# Charge, grease and close packing on a MerR-type surface

The target is an HTH merR-type domain-containing protein from an unclassified member of Candidatus Omnitrophota. Domains of this family are best known for binding DNA.

Target sequence: MDDNLVSIEQLAKMLGVSTATINYYTNLGLFKVTDRRGNARLYQKDIAKKLHEQIRQLRKQGYSLRVIQERLDKGYSI

The binder is a minibinder of 71 residues. Its second and third helices, and the short loop between them, form the interface.

Starting design: SNLPGMSDAEIKALLKRVIKKLKNGEELSAEEYQRASEIVAAVMEIYDDEILDLTVEVMELAKKRGIPLNQ

The predicted pose of the binder on its target:
Amino acid sequence: MDDNLVSIEQLAKMLGVSTATINYYTNLGLFKVTDRRGNARLYQKDIAKKLHEQIRQLRKQGYSLRVIQERLDKGYSI
Amino acid sequence: SNLPGMSDAEIKALLKRVIKKLKNGEELSAEEYQRASEIVAAVMEIYDDEILDLTVEVMELAKKRGIPLNQ
């Protein structure tokens, strides 16, 4: 069993956010769907958890989600 | 952030009310619609983690209902 892959519901519970937030971050390219099993989207939990915390820290520093999105899409370290 | 002249606590209370109404199939008041639309329009600039999470949930629920909250 691949313990590192989690469903959107499992990830939302782990991060303390709604599945809507996971979906929104996925649509912005901030989270990446790692795999699919039928219609279920699967995420790498360690990667998503680290990214979520990085995004939170940048937002607390005053960076908008738009700026963060641009930096992550360009491969910049955040 | 003091989005549409409301405190963070007032914004959270509003968004929670809106979420409940949308889940229950209820109509939003004109004030609720206007305020929620303003908050949704500013979603990418929201600082507070809870307000961001609530706002995105409103967006998803409104989309499911076909309610155009400025998106």

The site poses a mixed chemical problem. Arg56, Arg59 and Arg66 of the target offer positive charge. Tyr24, Tyr25, Leu28 and Leu65 offer aromatic and greasy surface, while Ala20, Thr21 and Ser18 leave a tighter, partly polar patch. A binder must answer the charge without burying polar groups against the grease. In the starting design, Asp49 of the binder pairs with Arg56 and Arg59, Asp53 hydrogen-bonds to Ser18 and Thr21, and Met44, Leu52 and Val56 cover nonpolar surface.

Structures and binding effects alike are computed here; none is measured. Each mutant is compared with the incumbent, the best design so far.

## The loop and the end of helix 2

The first substitution is Y47L, in the binder's loop. Tyr47 holds the target's Arg59 through a backbone hydrogen bond. Once Y47L is made, binding to the target is predicted to increase relative to the incumbent. Leu47 keeps the backbone bond and adds packing on Gly62. That contact may help, though it is a small change on which to rest the whole gain. Y47L is carried forward.

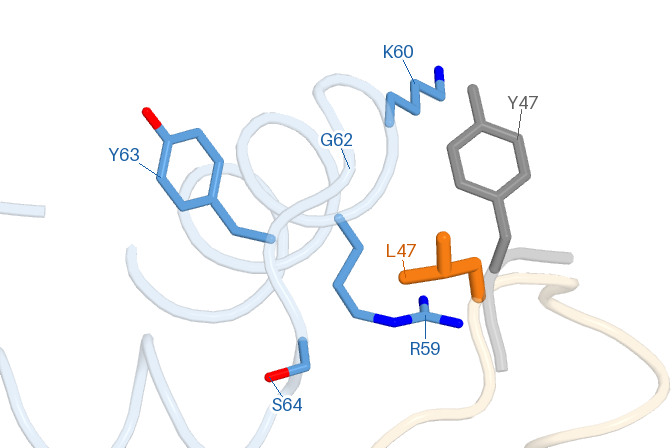
Close-up of Y47L with target residues Arg59, Lys60, Gly62, Tyr63 and Ser64; the old side chain is gray, the new one orange and the target's residues blue. Throughout, dashed lines are the polar contacts of just the one model drawn; the discussion ignores those that don't recur across predictions.

The next mutant carries E45Q, near the end of helix 2. Glu45 forms a salt bridge with the target's Arg66 and a hydrogen bond to Ser64. With E45Q installed, the binder is predicted to prove equivalent to the incumbent, which stands. Gln45, having no charge, keeps only marginal contact with either residue, so the original polar interactions probably contribute little.

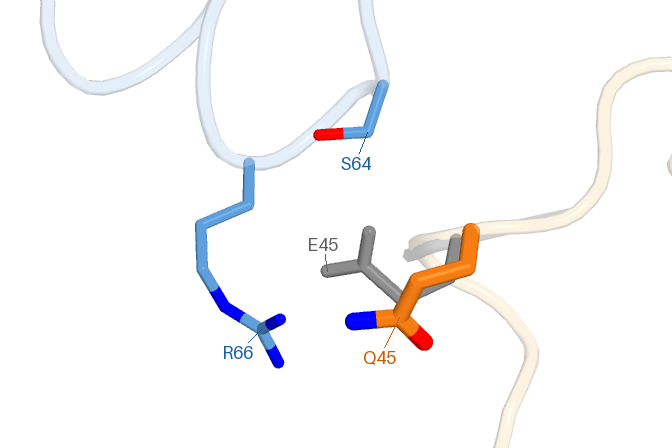
Close-up of E45Q with target residues Ser64 and Arg66.

V43Y/L47V changes helix 2 and the loop together. Val43 packs on the target's Tyr24; Leu47 packs on Gly62 and makes its backbone bond to Arg59. If one word had to sum up the predicted effect, it would be "much worse", and neither substitution is kept. The model settles on no reliable arrangement, so no new contacts can be read. Tyrosine is far bulkier than valine and may fit poorly, but the pair cannot be separated.

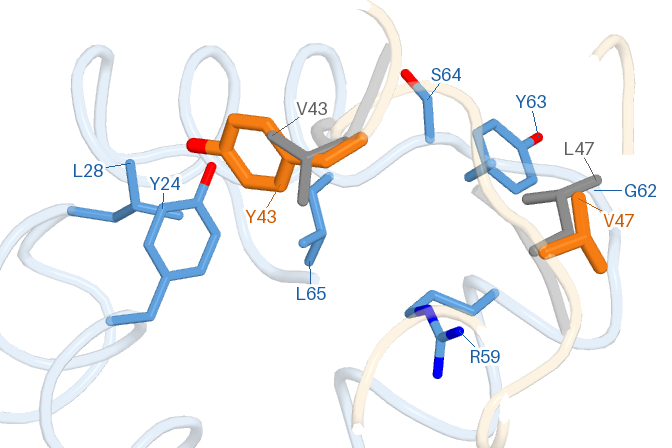
Close-up of V43Y/L47V, laid onto the earlier design's pose, with target residues Tyr24, Leu28, Arg59, Gly62, Tyr63, Ser64 and Leu65.

## The face of helix 3

L52N/E60Q alters two positions on helix 3. Leu52 packs on the target's Leu65, while Glu60 lies against Ala20 and hydrogen-bonds to Asn23. The predicted consequence for complex formation is a large loss, and the incumbent stays. The complex is again not modelled with confidence. Placing a polar asparagine where leucine meets leucine is a plausible cause, although E60Q may share the blame.

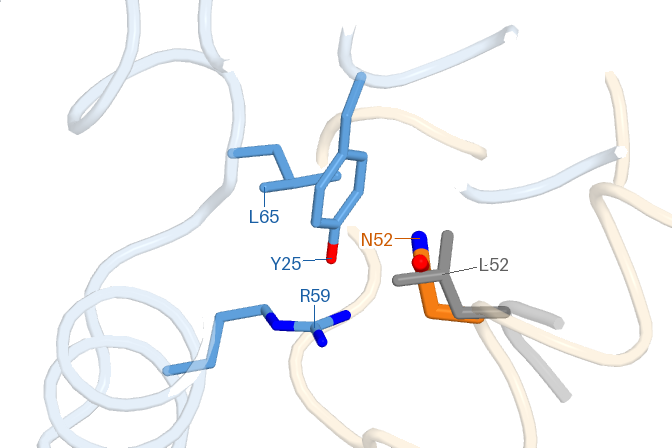
Close-up of L52N with target residues Tyr25, Arg59 and Leu65.

E57A trims a side chain that only grazes the target's Ala20. The substitution is expected to leave binding as it is, and the incumbent is retained. Ala57 grazes Ala20 in the same way. With so little contact at stake, losing the glutamate's charge appears to matter little.

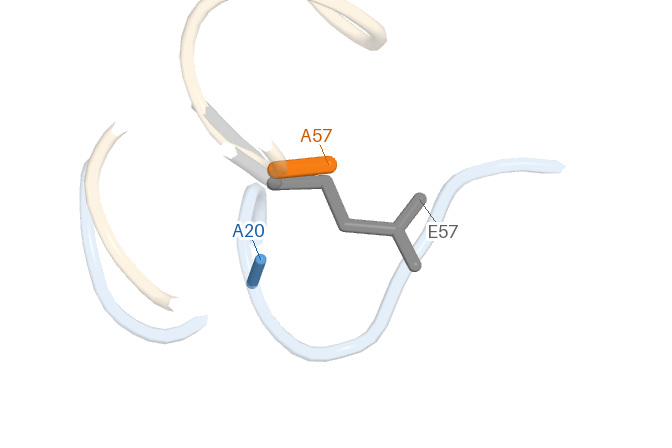
Close-up of E57A with target residue Ala20.

D49E lengthens the acidic residue at the start of helix 3, where Asp49 forms salt bridges with both Arg56 and Arg59 of the target. Once D49E is made, predicted binding decreases relative to the incumbent, which remains in place. Glu49 keeps Arg56 but loses Arg59. Elsewhere, Leu47 gains packing on Ser64 and Met44 loses its contact with Leu65. The charge is unchanged, so side-chain length is the likelier problem.

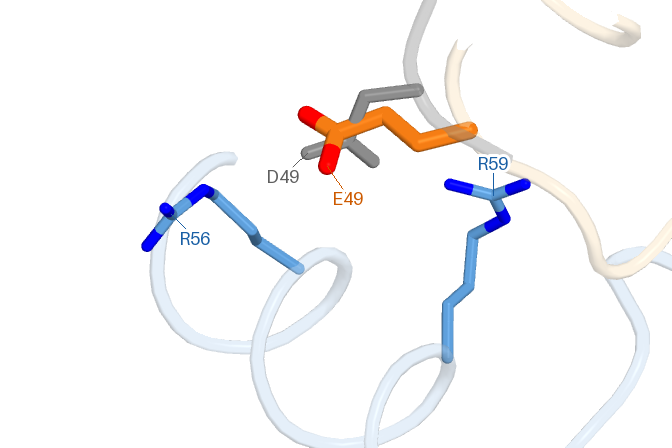
Close-up of D49E with target residues Arg56 and Arg59.

## Around Met44 and the loop backbone

M44W enlarges a helix 2 residue that packs on the target's Leu28, Leu65 and Arg66 and shares a backbone-to-backbone hydrogen bond with Leu65. With M44W installed, the binder is predicted to be inferior to the incumbent, and Met44 stays. Trp44 reproduces every one of those contacts, so they do not explain the loss. The bulk of tryptophan may carry a cost that a contact list does not show.

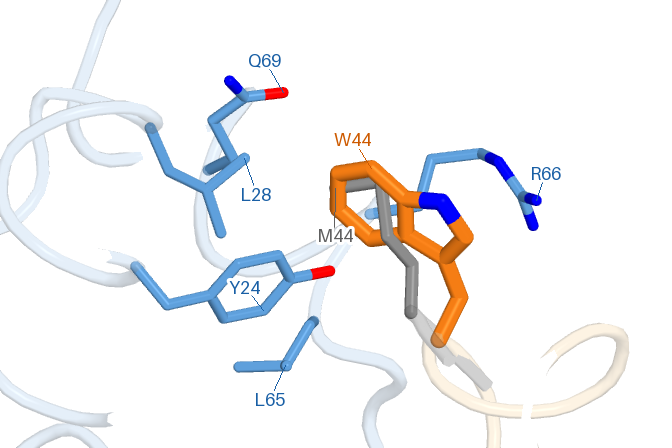
Close-up of M44W with target residues Tyr24, Leu28, Leu65, Arg66 and Gln69.

I46V shortens a loop side chain in a residue that comes only marginally near the target's Arg59. In a word, the predicted effect is "neutral", and Ile46 is kept. Val46 sits in the same marginal contact. The two side chains are both aliphatic and neither has much to do at the interface, which fits the result.

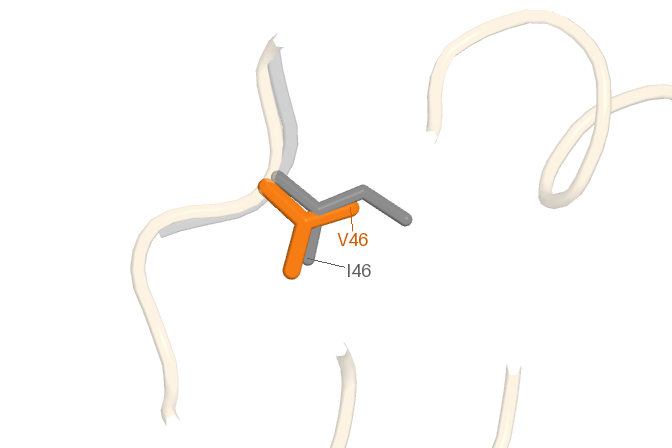
Close-up of I46V; no target residue is close enough to be drawn.

## Helix 3 between the arginines and Ala20

D49Y returns to the acidic residue that bridges the target's Arg56 and Arg59. The predicted consequence for complex formation is a large loss, and Asp49 is retained. No dependable pose emerges from which to read Tyr49's contacts. Tyrosine is neutral as well as larger, so the two arginines probably lose their partner.

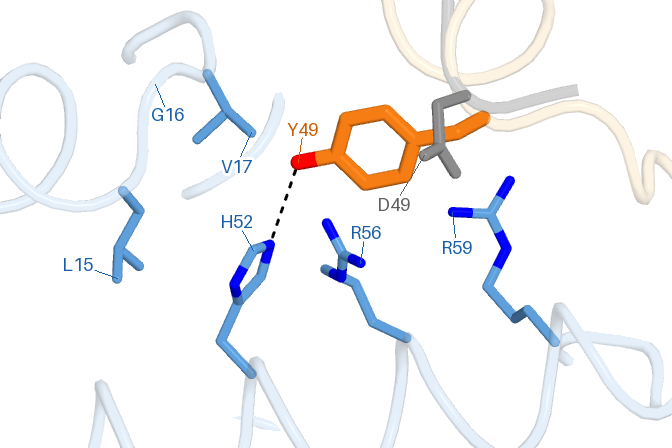
Close-up of D49Y with target residues Leu15, Gly16, Val17, His52, Arg56 and Arg59.

V56A shrinks a helix 3 side chain that packs on the target's Ala20 and Tyr24. The substitution is expected to improve binding greatly, and it joins Y47L in the incumbent. Ala56 packs on Ala20 and Thr21 instead, and Asp53 now also packs on Ser18. These contacts shift more than they multiply, and do not by themselves account for so large a gain.

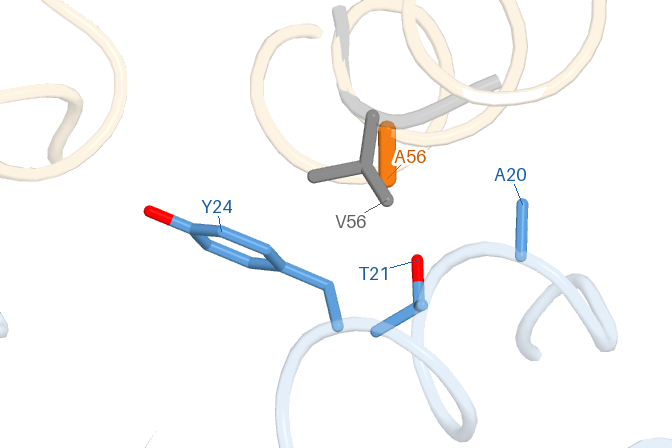
Close-up of V56A with target residues Ala20, Thr21 and Tyr24.

D49F/L52R replaces the acid and a neighbouring greasy residue together. Asp49 bridges Arg56 and Arg59 and packs on Arg56; Leu52 packs on Tyr25 and Leu65. Once both substitutions are made, predicted binding falls far below the incumbent's, and neither is kept. The modelled pose is too uncertain to yield contacts. The pair removes a negative charge and adds a positive one beside the target's arginines, so repulsion is a reasonable inference.

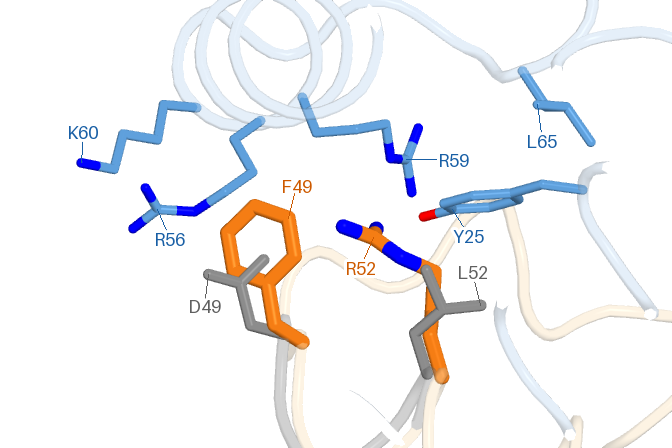
Close-up of D49F/L52R with target residues Tyr25, Arg56, Arg59, Lys60 and Leu65.

I11V/E57Q combines a helix 1 change with one on helix 3. Ile11 has no steady contact with the target, and Glu57 only skims Ala20. With both installed, the binder is predicted to prove superior to the incumbent, and both are carried forward. Val11 still has no steady contact, whereas Gln57 packs on Ser18 and Ala20; Ala56 loses Thr21. The new packing may help, but the contribution of I11V is not isolated.

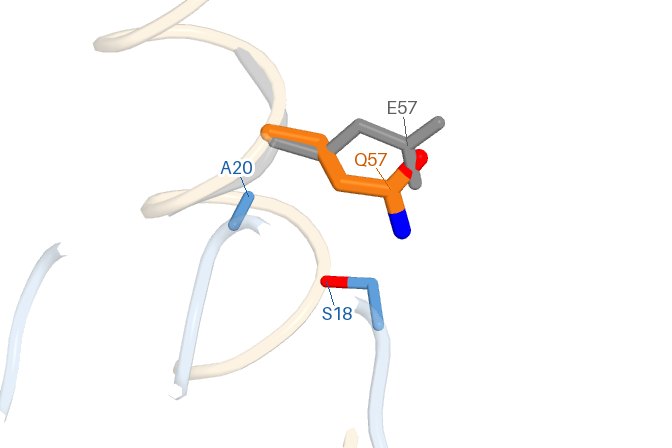
Close-up of E57Q with target residues Ser18 and Ala20.

## Both helices around the tyrosines and Leu65

M44Y offers a smaller aromatic than tryptophan at the position that packs on Leu28, Leu65 and Arg66. In a word, the mutant is predicted to be "neutral", and Met44 stays. Tyr44 keeps the backbone bond to Leu65 and the packing on Leu65 and Arg66, but not on Leu28. Leu47, through its backbone, and Asp49, through a salt bridge, both gain Lys60. Glu45 loses Arg66, Leu47 loses Gly62 and Leu52 loses Leu65. Gains and losses may simply offset.

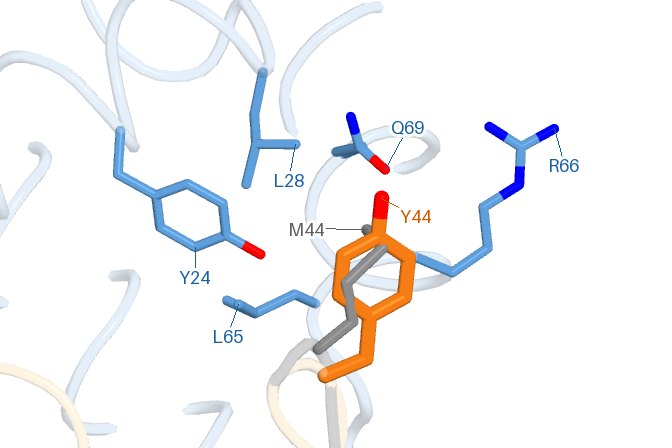
Close-up of M44Y with target residues Tyr24, Leu28, Leu65, Arg66 and Gln69.

L52I/E60R reshapes one side chain and reverses the charge of another. Leu52 packs on Tyr25, Arg59 and Leu65; Glu60 packs on Ala20 and hydrogen-bonds to Asn23. The predicted consequence for complex formation is a large loss, and the incumbent stands. Ile52 loses Tyr25, Arg60 exchanges Asn23 for Thr19, and Ile46 loses its backbone bond to Arg59. Adding positive charge to an arginine-rich site may hurt, but the pair leaves the cause unresolved.

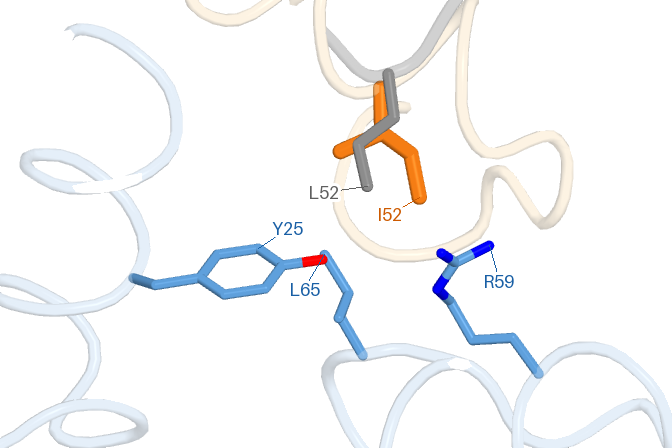
Close-up of L52I with target residues Tyr25, Arg59 and Leu65.

V43E puts an acid where valine packs on the target's Tyr24. The substitution is expected to leave binding as it is, and Val43 is retained. Glu43 still packs on Tyr24 and adds a hydrogen bond to it, while Glu45 loses its salt bridge with Arg66. Tyrosine has both a ring and a hydroxyl, so it can plausibly accommodate either kind of neighbour.

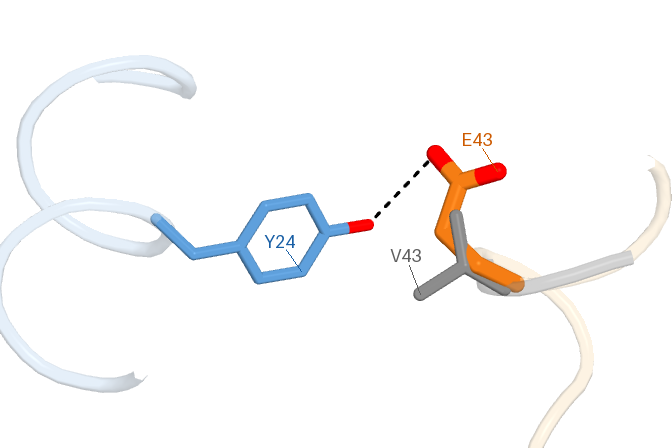
Close-up of V43E with target residue Tyr24.

A56L restores bulk at a position where alanine packs on Ala20. Once A56L is made, predicted binding stays level with the incumbent, and Ala56 is kept. Leu56 reaches Ala20, Thr21 and Tyr24, but Val43 loses Tyr24, Leu47 loses Gly62 and Leu52 loses Tyr25. The larger side chain seems to gain contacts at its neighbours' expense. Small size alone therefore cannot be the rule at this position.

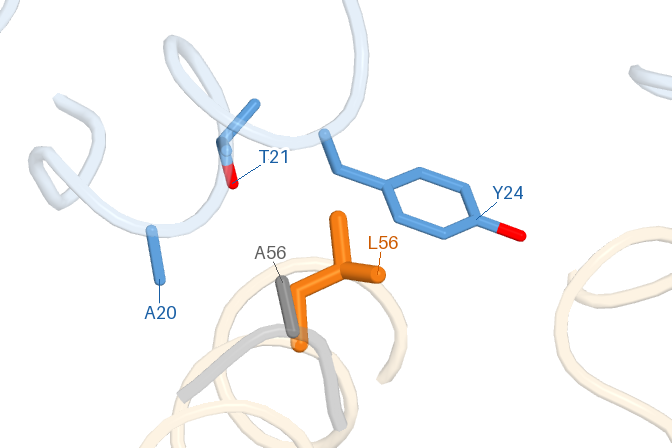
Close-up of A56L with target residues Ala20, Thr21 and Tyr24.

L47Y puts the original tyrosine back into the improved background, in place of a leucine that packs on Gly62 and bonds to Arg59 through its backbone. With L47Y installed, the binder is predicted to be equivalent to the incumbent, which is unchanged. Tyr47 keeps the backbone bond but not the Gly62 packing, and Glu45 loses Arg66. The earlier benefit of leucine thus appears to depend on the rest of the design.

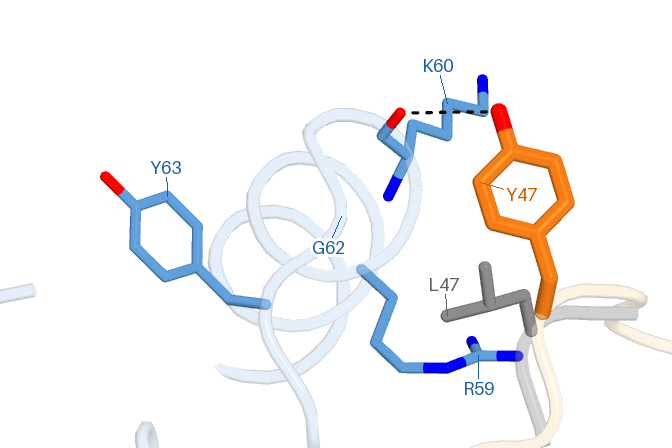
Close-up of L47Y with target residues Arg59, Lys60, Gly62 and Tyr63.

E45S/Q57S shortens two polar side chains. Glu45 bridges Arg66, and Gln57 packs on Ser18 and Ala20. In a word, the pair is predicted to be "neutral", and neither substitution is adopted. Ser45 only approaches Ser64, while Ser57 hydrogen-bonds to Ser18. Ala56 gains Thr21, but Leu47 loses Gly62 and Leu52 loses Leu65. Serine is polar and small, and its new bond may compensate for lost packing.

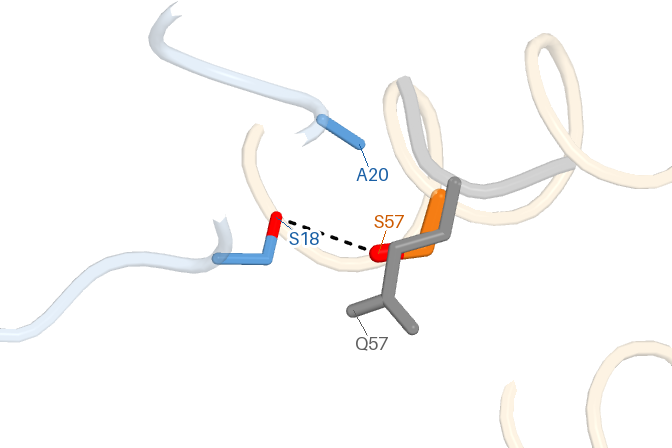
Close-up of Q57S with target residues Ser18 and Ala20.

## The complete interface

The overall best design is the starting sequence with I11V, Y47L, V56A and E57Q, and it is predicted to bind far better than the start.

Final design: SNLPGMSDAEVKALLKRVIKKLKNGEELSAEEYQRASEIVAAVMEILDDEILDLTAQVMELAKKRGIPLNQ

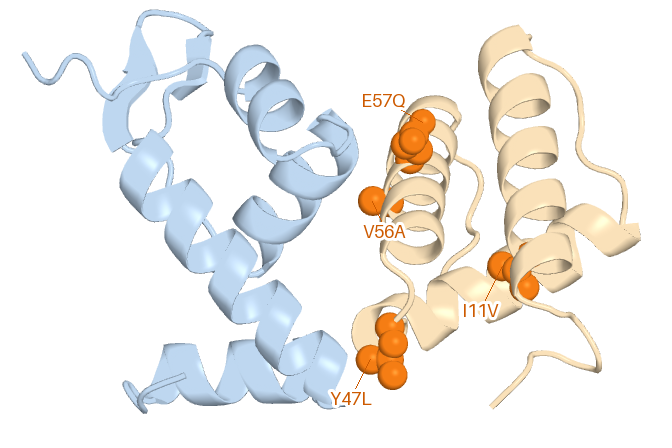
The whole final complex, with the target pale blue, the binder pale orange and the side chains that differ from the start shown as orange spheres.

## What this target wants from a binder

The predictions favor, above all, a short acid at position 49 of the binder, facing the target's Arg56 and Arg59. Glutamate there is worse and tyrosine much worse, and phenylalanine fails in a pair. Position 52 appears to want leucine against Tyr25, Arg59 and Leu65, and polar or positive replacements are best avoided. That advice is tentative, because every change at 52 came with another. The same doubt covers Glu60, which lies beside Ala20 and Asn23.

At position 44, methionine or tyrosine suits the surface around Leu65, while tryptophan is disfavored. Alanine at 56 brings a large predicted gain over valine, yet leucine later matches it, so the fit depends on context. Position 47 behaves similarly: leucine first beats tyrosine, then only equals it, while the backbone bond to Arg59 persists in both.

Positions 45, 46 and 57 tolerate several side chains, and 43 accepts valine or glutamate, so they look like places for fine adjustment. Asp53, which hydrogen-bonds to Ser18 and Thr21, and Met59, which packs on Tyr24, are never varied. Their contacts argue for keeping them, but their importance remains untested even in prediction.